# Designing a minibinder for a Leuconostoc DDE-type integrase

Our target is a DDE-type integrase/transposase/recombinase from Leuconostoc.

Target sequence: MWVADVTYIQMPGDSHLYLGTVFDPEARNVLSHKVSTVRDGQFVADILTDALKHHDAPRYLHTDMGSEYTSSTFDEVMQKHQIRHSYSKKRHPYDNARIEAFHSILKRELIHPNQFSSKFELIARVAWYINWFNTKQINLIA

Starting binder: HSISMSLEDRAEKLKIVLKIFKQLLDVLGDDEDELSKKDIKVLKKFFKAIKNDPEFMKAIKKDEEDKKILMRLKKIIKKLQ

Co-folded model of the target and the binder:
């Protein structure tokens, strides 16, 4: 089962960016991510599609009931890959806690301590942080 | 050092850089002229790195989206300098 979520990252001024992720809670790996100015069905569909380029489809994907995850655009990707949608918050507390912990750690370790000079710097730092997070966990599994 | 492991690791890191630029272009939209001098310098360094990386070029040939982004980035460099 995979878990998907969207969080936002506060930028200087009154702007923000969205970070979307698809996460494998068993492997503790981020399978795909995207930073964007929009939080629509296409945004989350792109993230899922990218995860499916490199990984076999799961039987279930857990999300909240946000309009991005209930959109027809997102549902088309789900149906194409025969993935069943799971919305049950009570049945998946461990899986939800892991993606929430990842987003909280990313904000505490990367976002809050830094002053990003540009959107480019933020996008780059998030990508390298996620690559480090994924390779560090693999190295710790012995 | 292992040539095959080192070349493949570099190609994977260069693909991450390419996806960083893809996200940047999506965030900027039609305002590609708003790339800073620092951003353009990083982009030029990226093209120098891929010019000498056959593993990256091999990986790019397999992905139509990656090829399109690379061509768009090449066009941006040529337009600006």
């Amino acid at each position: 089962m995979w878990v998907a979520d969207v969080t936002y990252i506060q930028m200087p001024g009154d702007s923000h960016l969205y970070l979307g992720t698809v996460f494998d809670p068993e492997a503790r790996n981020v399978l795909s991510h995207k930073v964007s100015t929009v939080r629509d069905g296409q945004f989350v569909a792109d993230i899922l599609t990218d995860a499916l380029k490199h990984h076999d489809a799961p039987r279930y994907l857990h999300t909240d009931m946000g309009s991005e995850y209930t959109s027809s655009t997102f549902d088309e990707v789900m149906q194409k890959h025969q993935i069943r949608h799971s919305y049950s918050k009570k049945r998946h507390p461990y899986d939800n806690a892991r993606i929430e912990a990842f987003h909280s750690i990313l904000k505490r370790e990367l976002i809050h301590p830094n002053q990003f000079s540009s959107k480019f710097e933020l996008i780059a730092r998030v990508a390298w942080y996620i690559n480090w997070f994924n390779t560090k966990q693999i190295n710790l599994i012995a | 050092h292992s040539i095959s492991m080192s070349l493949e690791d570099r190609a994977e890191k260069l693909k991450i850089v390419l996806k960083i630029f893809k996200q940047l272009l999506d965030v900027l939209g039609d305002d590609e002229d708003e790339l800073s001098k620092k951003d353009i310098k990083v982009l030029k360094k990226f093209f120098k790195a891929i010019k000498n990386d056959p593993e990256f070029m091999k990986a790019i040939k397999k992905d139509e989206e990656d090829k399109k982004i690379l061509m768009r980035l090449k066009k941006i460099i040529k337009k600006l300098q």

Every structure and binding outcome here comes from prediction, and nothing has been measured.

## Q23Y and V27A

We begin on the binder's first helix, where Q23 touches target K34 and I123 and hydrogen-bonds to the V35 backbone, while V27 rests against target S36, K119 and I123. Predicted binding is sharply reduced, with no reliable placement of the binder. Tyrosine may be too bulky, or alanine too small.

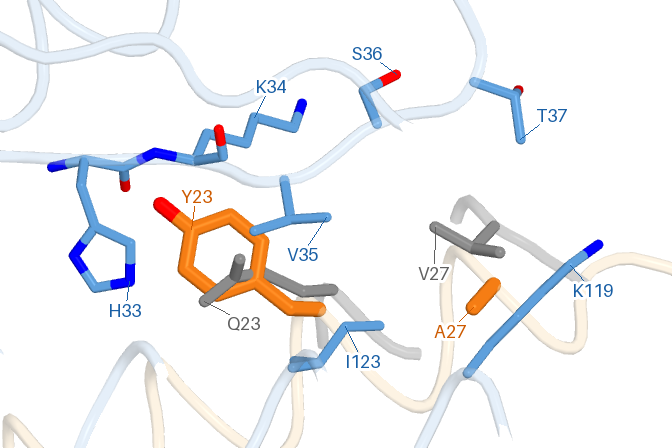
Q23Y and V27A overlaid on the earlier pose near target K34, V35, K119 and I123, with old side chains gray, new ones orange and target residues blue. Throughout, dashed lines are the polar contacts of just the one model drawn; only those that persist from model to model count as bonds in the text.

## E12Q and D26E

On the same helix, E12 has no regular partner, and D26 forms a salt bridge with target K34. This step improves predicted binding and becomes the baseline. Q12 just grazes target N131, and E26 keeps the bridge. Glutamate's longer reach may help, though either mutation could be responsible.

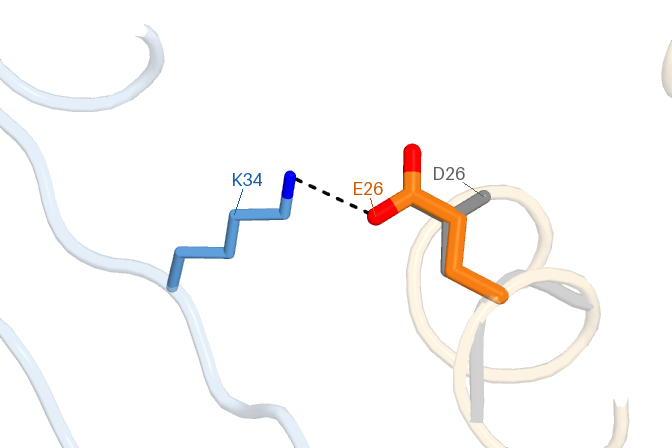
D26E beside target K34.

## L24F and E34F

Binder L24 lies against target F120, and the binder's loop residue E34 pairs with target K119. With phenylalanine at both, predicted binding is reduced. F24 reaches target F120 and I123, but F34 finds no partner, and binder V27 loses K119. The missing salt bridge may outweigh the added packing.

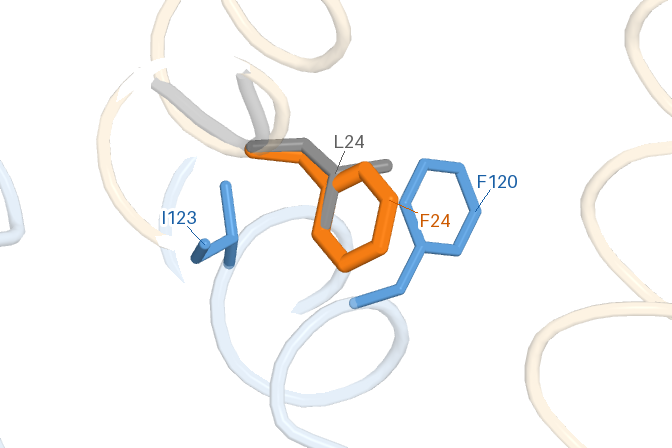
L24F with target F120 and I123.

## Q23R and V27I

Binder Q23 holds the target's V35 backbone, and V27 touches target K119 and I123. Here we see a large reduction in predicted binding, and no dependable complex. Arginine might be repelled by target K34, or the larger side chains may not fit.

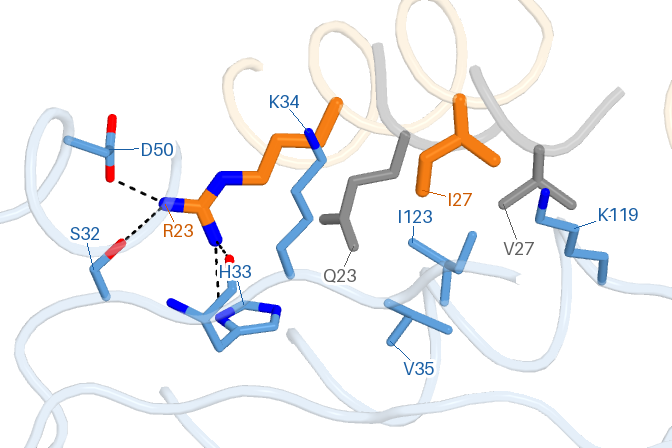
Q23R and V27I near target K34, V35, K119 and I123.

## D30Q

D30, in the binder's loop, makes no lasting contact with the target. Predicted binding is essentially unchanged, so the baseline stays. Glutamine makes none either, which suggests this position contributes little.

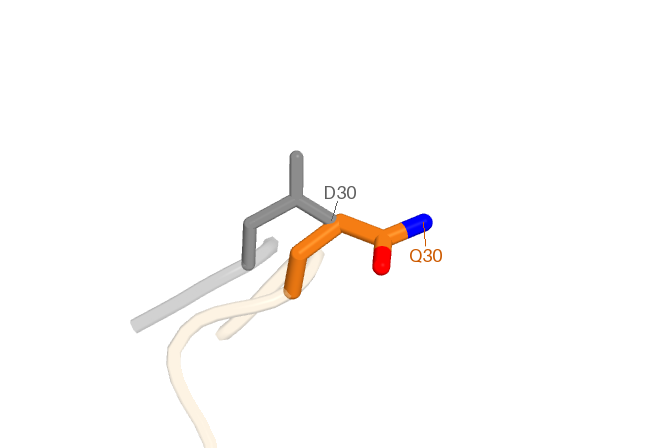
D30Q, with no target residue near enough to show.

## L24Q and E26R

These mutations replace the binder leucine on target F120 and the glutamate paired with target K34. Predicted binding is greatly reduced, leaving the binder's position uncertain. Plausibly, glutamine suits the hydrophobic patch poorly, while arginine turns an attraction into a repulsion.

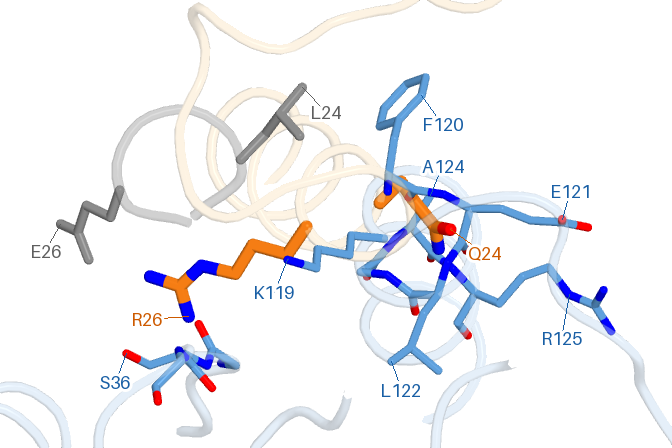
L24Q and E26R overlaid on the earlier pose near target K119, F120 and I123.

## L24Y and E34R

Again we take binder L24, on target F120, together with binder E34, the partner of target K119. The result is reduced predicted binding. Y24 spreads across target K119, F120 and I123, and binder Q12 gains a hydrogen bond to target N131. But R34 puts positive charge beside K119, a likely cost.

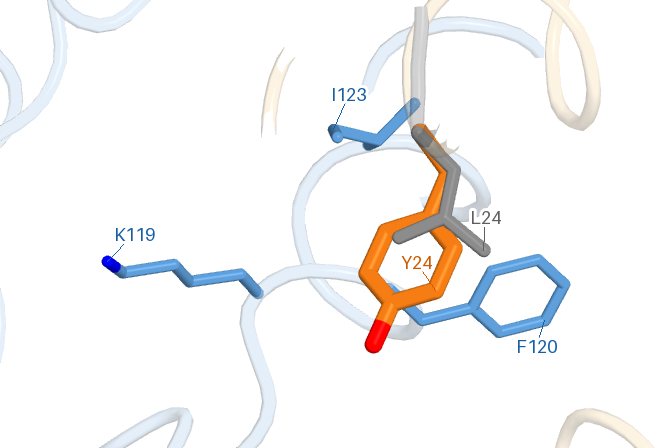
L24Y against target K119, F120 and I123.

## V17F and E26R

In the first helix, V17 leans on target W128, and E26 bridges to target K34. This pair reduces predicted binding. F17 still touches W128, while R26 pairs with target D46 but sits near the positive K34. Binder K19 also loses target H33 and D50, so the new salt bridge apparently fails to make up for the disruption.

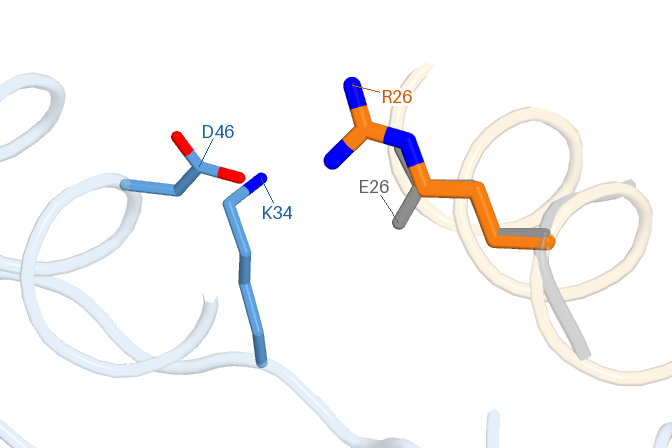
E26R with target K34 and D46.

## Q23N

Now a single mutation shortens binder Q23, which touches target K34 and I123 and bonds to the V35 backbone. Predicted binding is improved, and we carry N23 forward. Asparagine keeps those contacts and adds packing on V35, while binder L24 now reaches target I123. The shorter amide probably lets the helix sit more snugly.

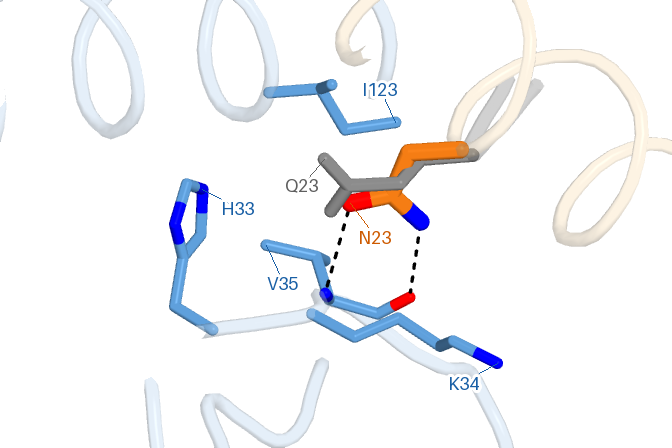
Q23N among target H33, K34, V35 and I123.

## V17F and L43Y

Binder V17 touches target W128, and L43, on the second helix, touches target F120. With both made aromatic, predicted binding is steeply reduced. F17 stays on W128, but Y43 and binder F46 both lose F120, although binder E65 gains a salt bridge to target K53. The extra bulk may disturb how the two helices meet the target.

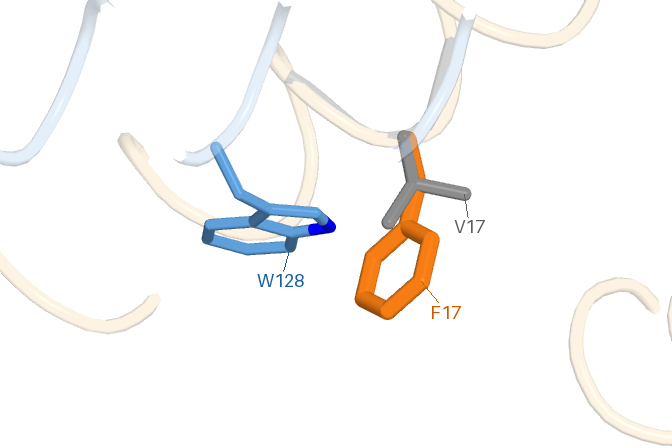
V17F beside target W128.

## I20Y and E26L

I20 sits midway along the binder's first helix, against target F120, A124, A127 and W128, while E26 pairs with target K34. Predicted binding is heavily reduced, and no convincing arrangement emerges. A surface of alanines invites close approach, which tyrosine may obstruct, and leucine cannot form the salt bridge.

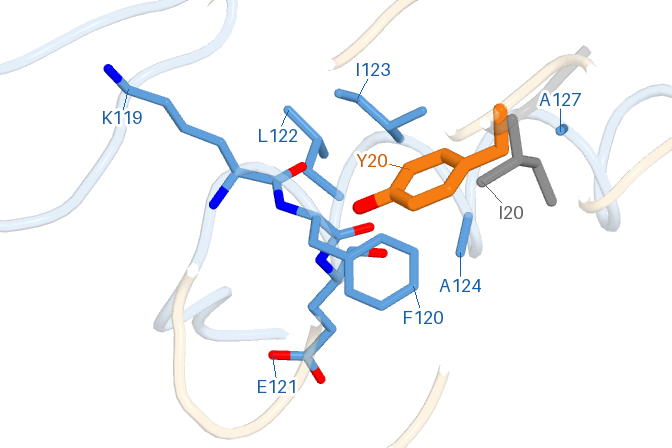
I20Y overlaid on the earlier pose near target F120, A124 and A127.

## I16V

Binder I16 nestles against target A127, W128 and N131. Trimming it to valine leaves predicted binding about the same, and we keep the baseline. V16 touches all three residues, so the extra carbon seems dispensable.

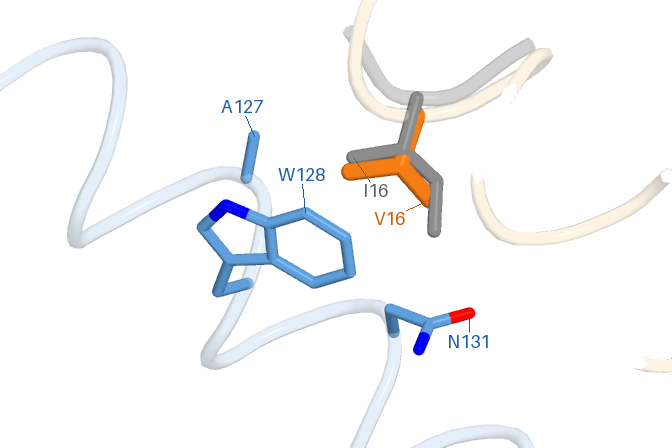
I16V with target A127, W128 and N131.

## I16R and V17A

Both of these binder residues touch target W128, and I16 also meets A127 and N131. Predicted binding is reduced. R16 hydrogen-bonds to N131, but neither new side chain holds W128, and binder K13 and I20 lose it too. Uncovering the tryptophan probably costs more than the hydrogen bond returns.

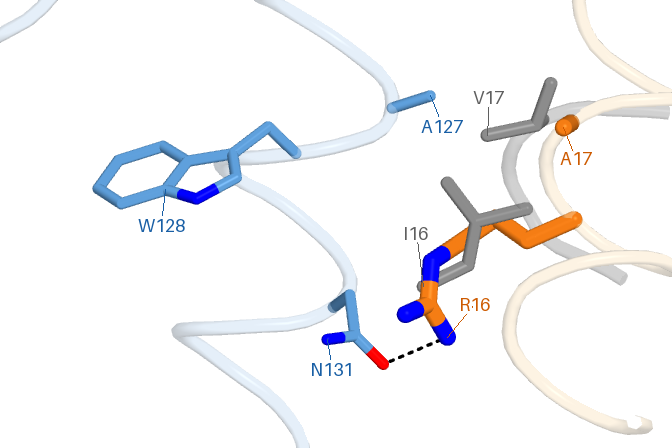
I16R and V17A near target A127, W128 and N131.

## L43V

On the binder's second helix, L43 rests on target F120. This step makes no appreciable difference to predicted binding and is not kept. V43 and binder F46 fall out of contact with F120, but binder F21 picks it up, perhaps compensating.

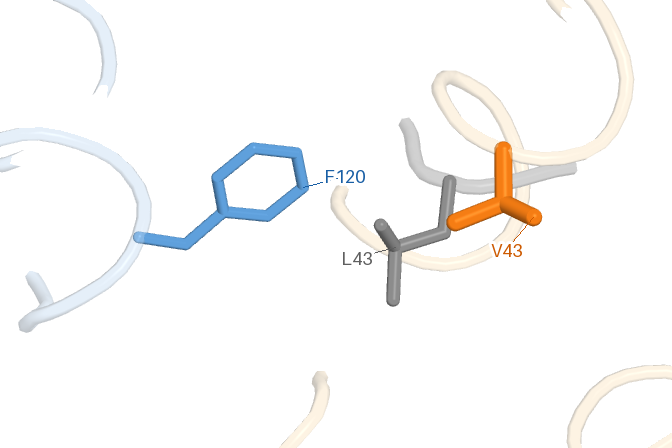
L43V near target F120.

## N23L and L24S

Binder N23 bonds to the target's V35 backbone, and L24 covers target F120 and I123. The mutations bring a large reduction in predicted binding, with no trustworthy docking. Leucine's side chain cannot hydrogen-bond, and serine offers little hydrophobic surface, so either could be the cause.

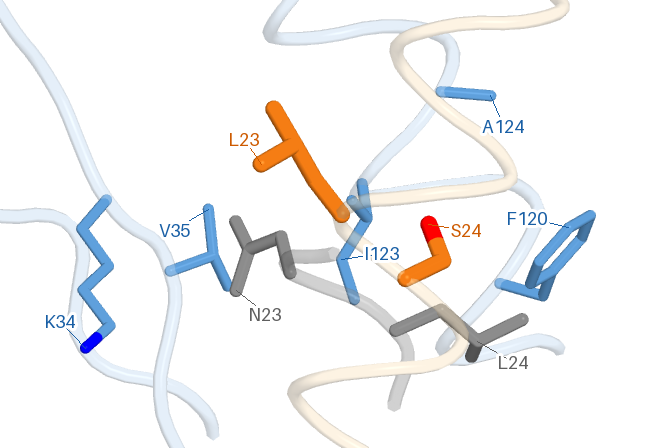
N23L and L24S near target K34, V35, F120 and I123.

## L24Y and D33E

Binder L24 touches target F120 and I123, while D33, in the binder's loop, has no steady partner. Predicted binding is improved, giving a new baseline. Y24 covers target K119, F120 and I123, and E33 reaches target S118 and K119, hydrogen-bonding to the K119 backbone. Binder D39 also gains a hydrogen bond to target S117. Tyrosine made the same contacts alongside E34R, which suggests the charge reversal was the trouble there, though no step tests Y24 alone.

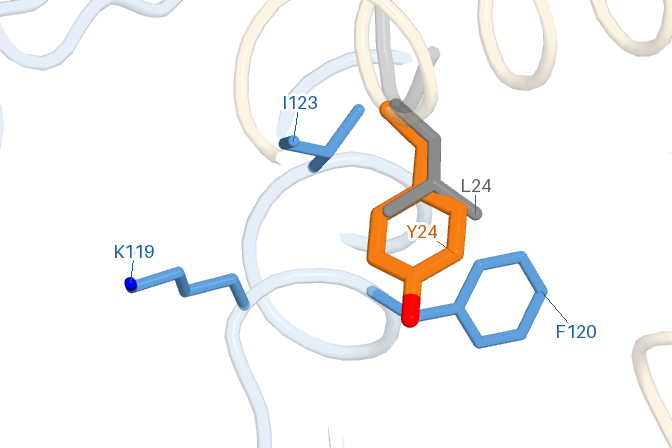
L24Y with target K119, F120 and I123.

## What this target wants

That baseline is the best design overall. It carries E12Q, Q23N, L24Y, D26E and D33E, its interface is modelled with confidence, and its predicted binding is greatly improved over the start.

Final binder: HSISMSLEDRAQKLKIVLKIFKNYLEVLGDDEEELSKKDIKVLKKFFKAIKNDPEFMKAIKKDEEDKKILMRLKKIIKKLQ

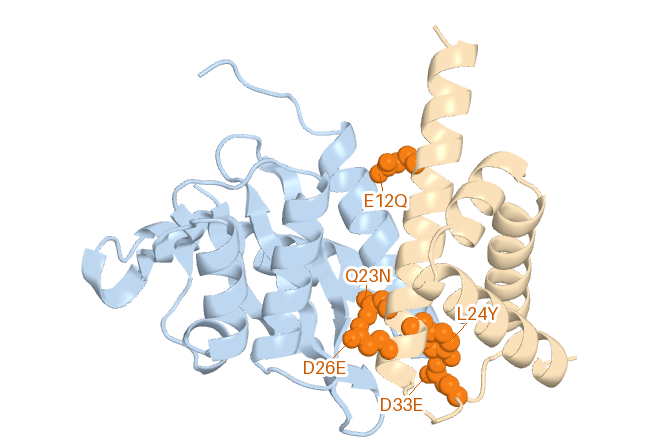
The final complex, with the target pale blue, the binder pale orange and the mutated side chains as orange spheres.

The predictions favor compact hydrophobic side chains at binder positions 16, 17 and 20, around target A124, A127 and W128, with valine tolerated at 16. Binder Y24, V42, L43 and F46 cover target F120, and V27 meets target K119 and I123. At binder position 23 they favor a short amide that bonds to the target's V35 backbone, and Q23N is the only improvement traced to one mutation.

Around this core, they favor binder K19 opposite target D50, glutamate at 26 opposite target K34, and glutamate at 33 reaching the target's K119 backbone. Binder E34 also seems worth keeping, although its salt bridge is not a steady feature of the final model.

The things to avoid all come from paired mutations, so they are less certain: bulky rings at binder positions 17, 20 and 43, large or nonpolar replacements at 23, glutamine or serine at 24, positive charge at 26 or 34, and changes that uncover target W128.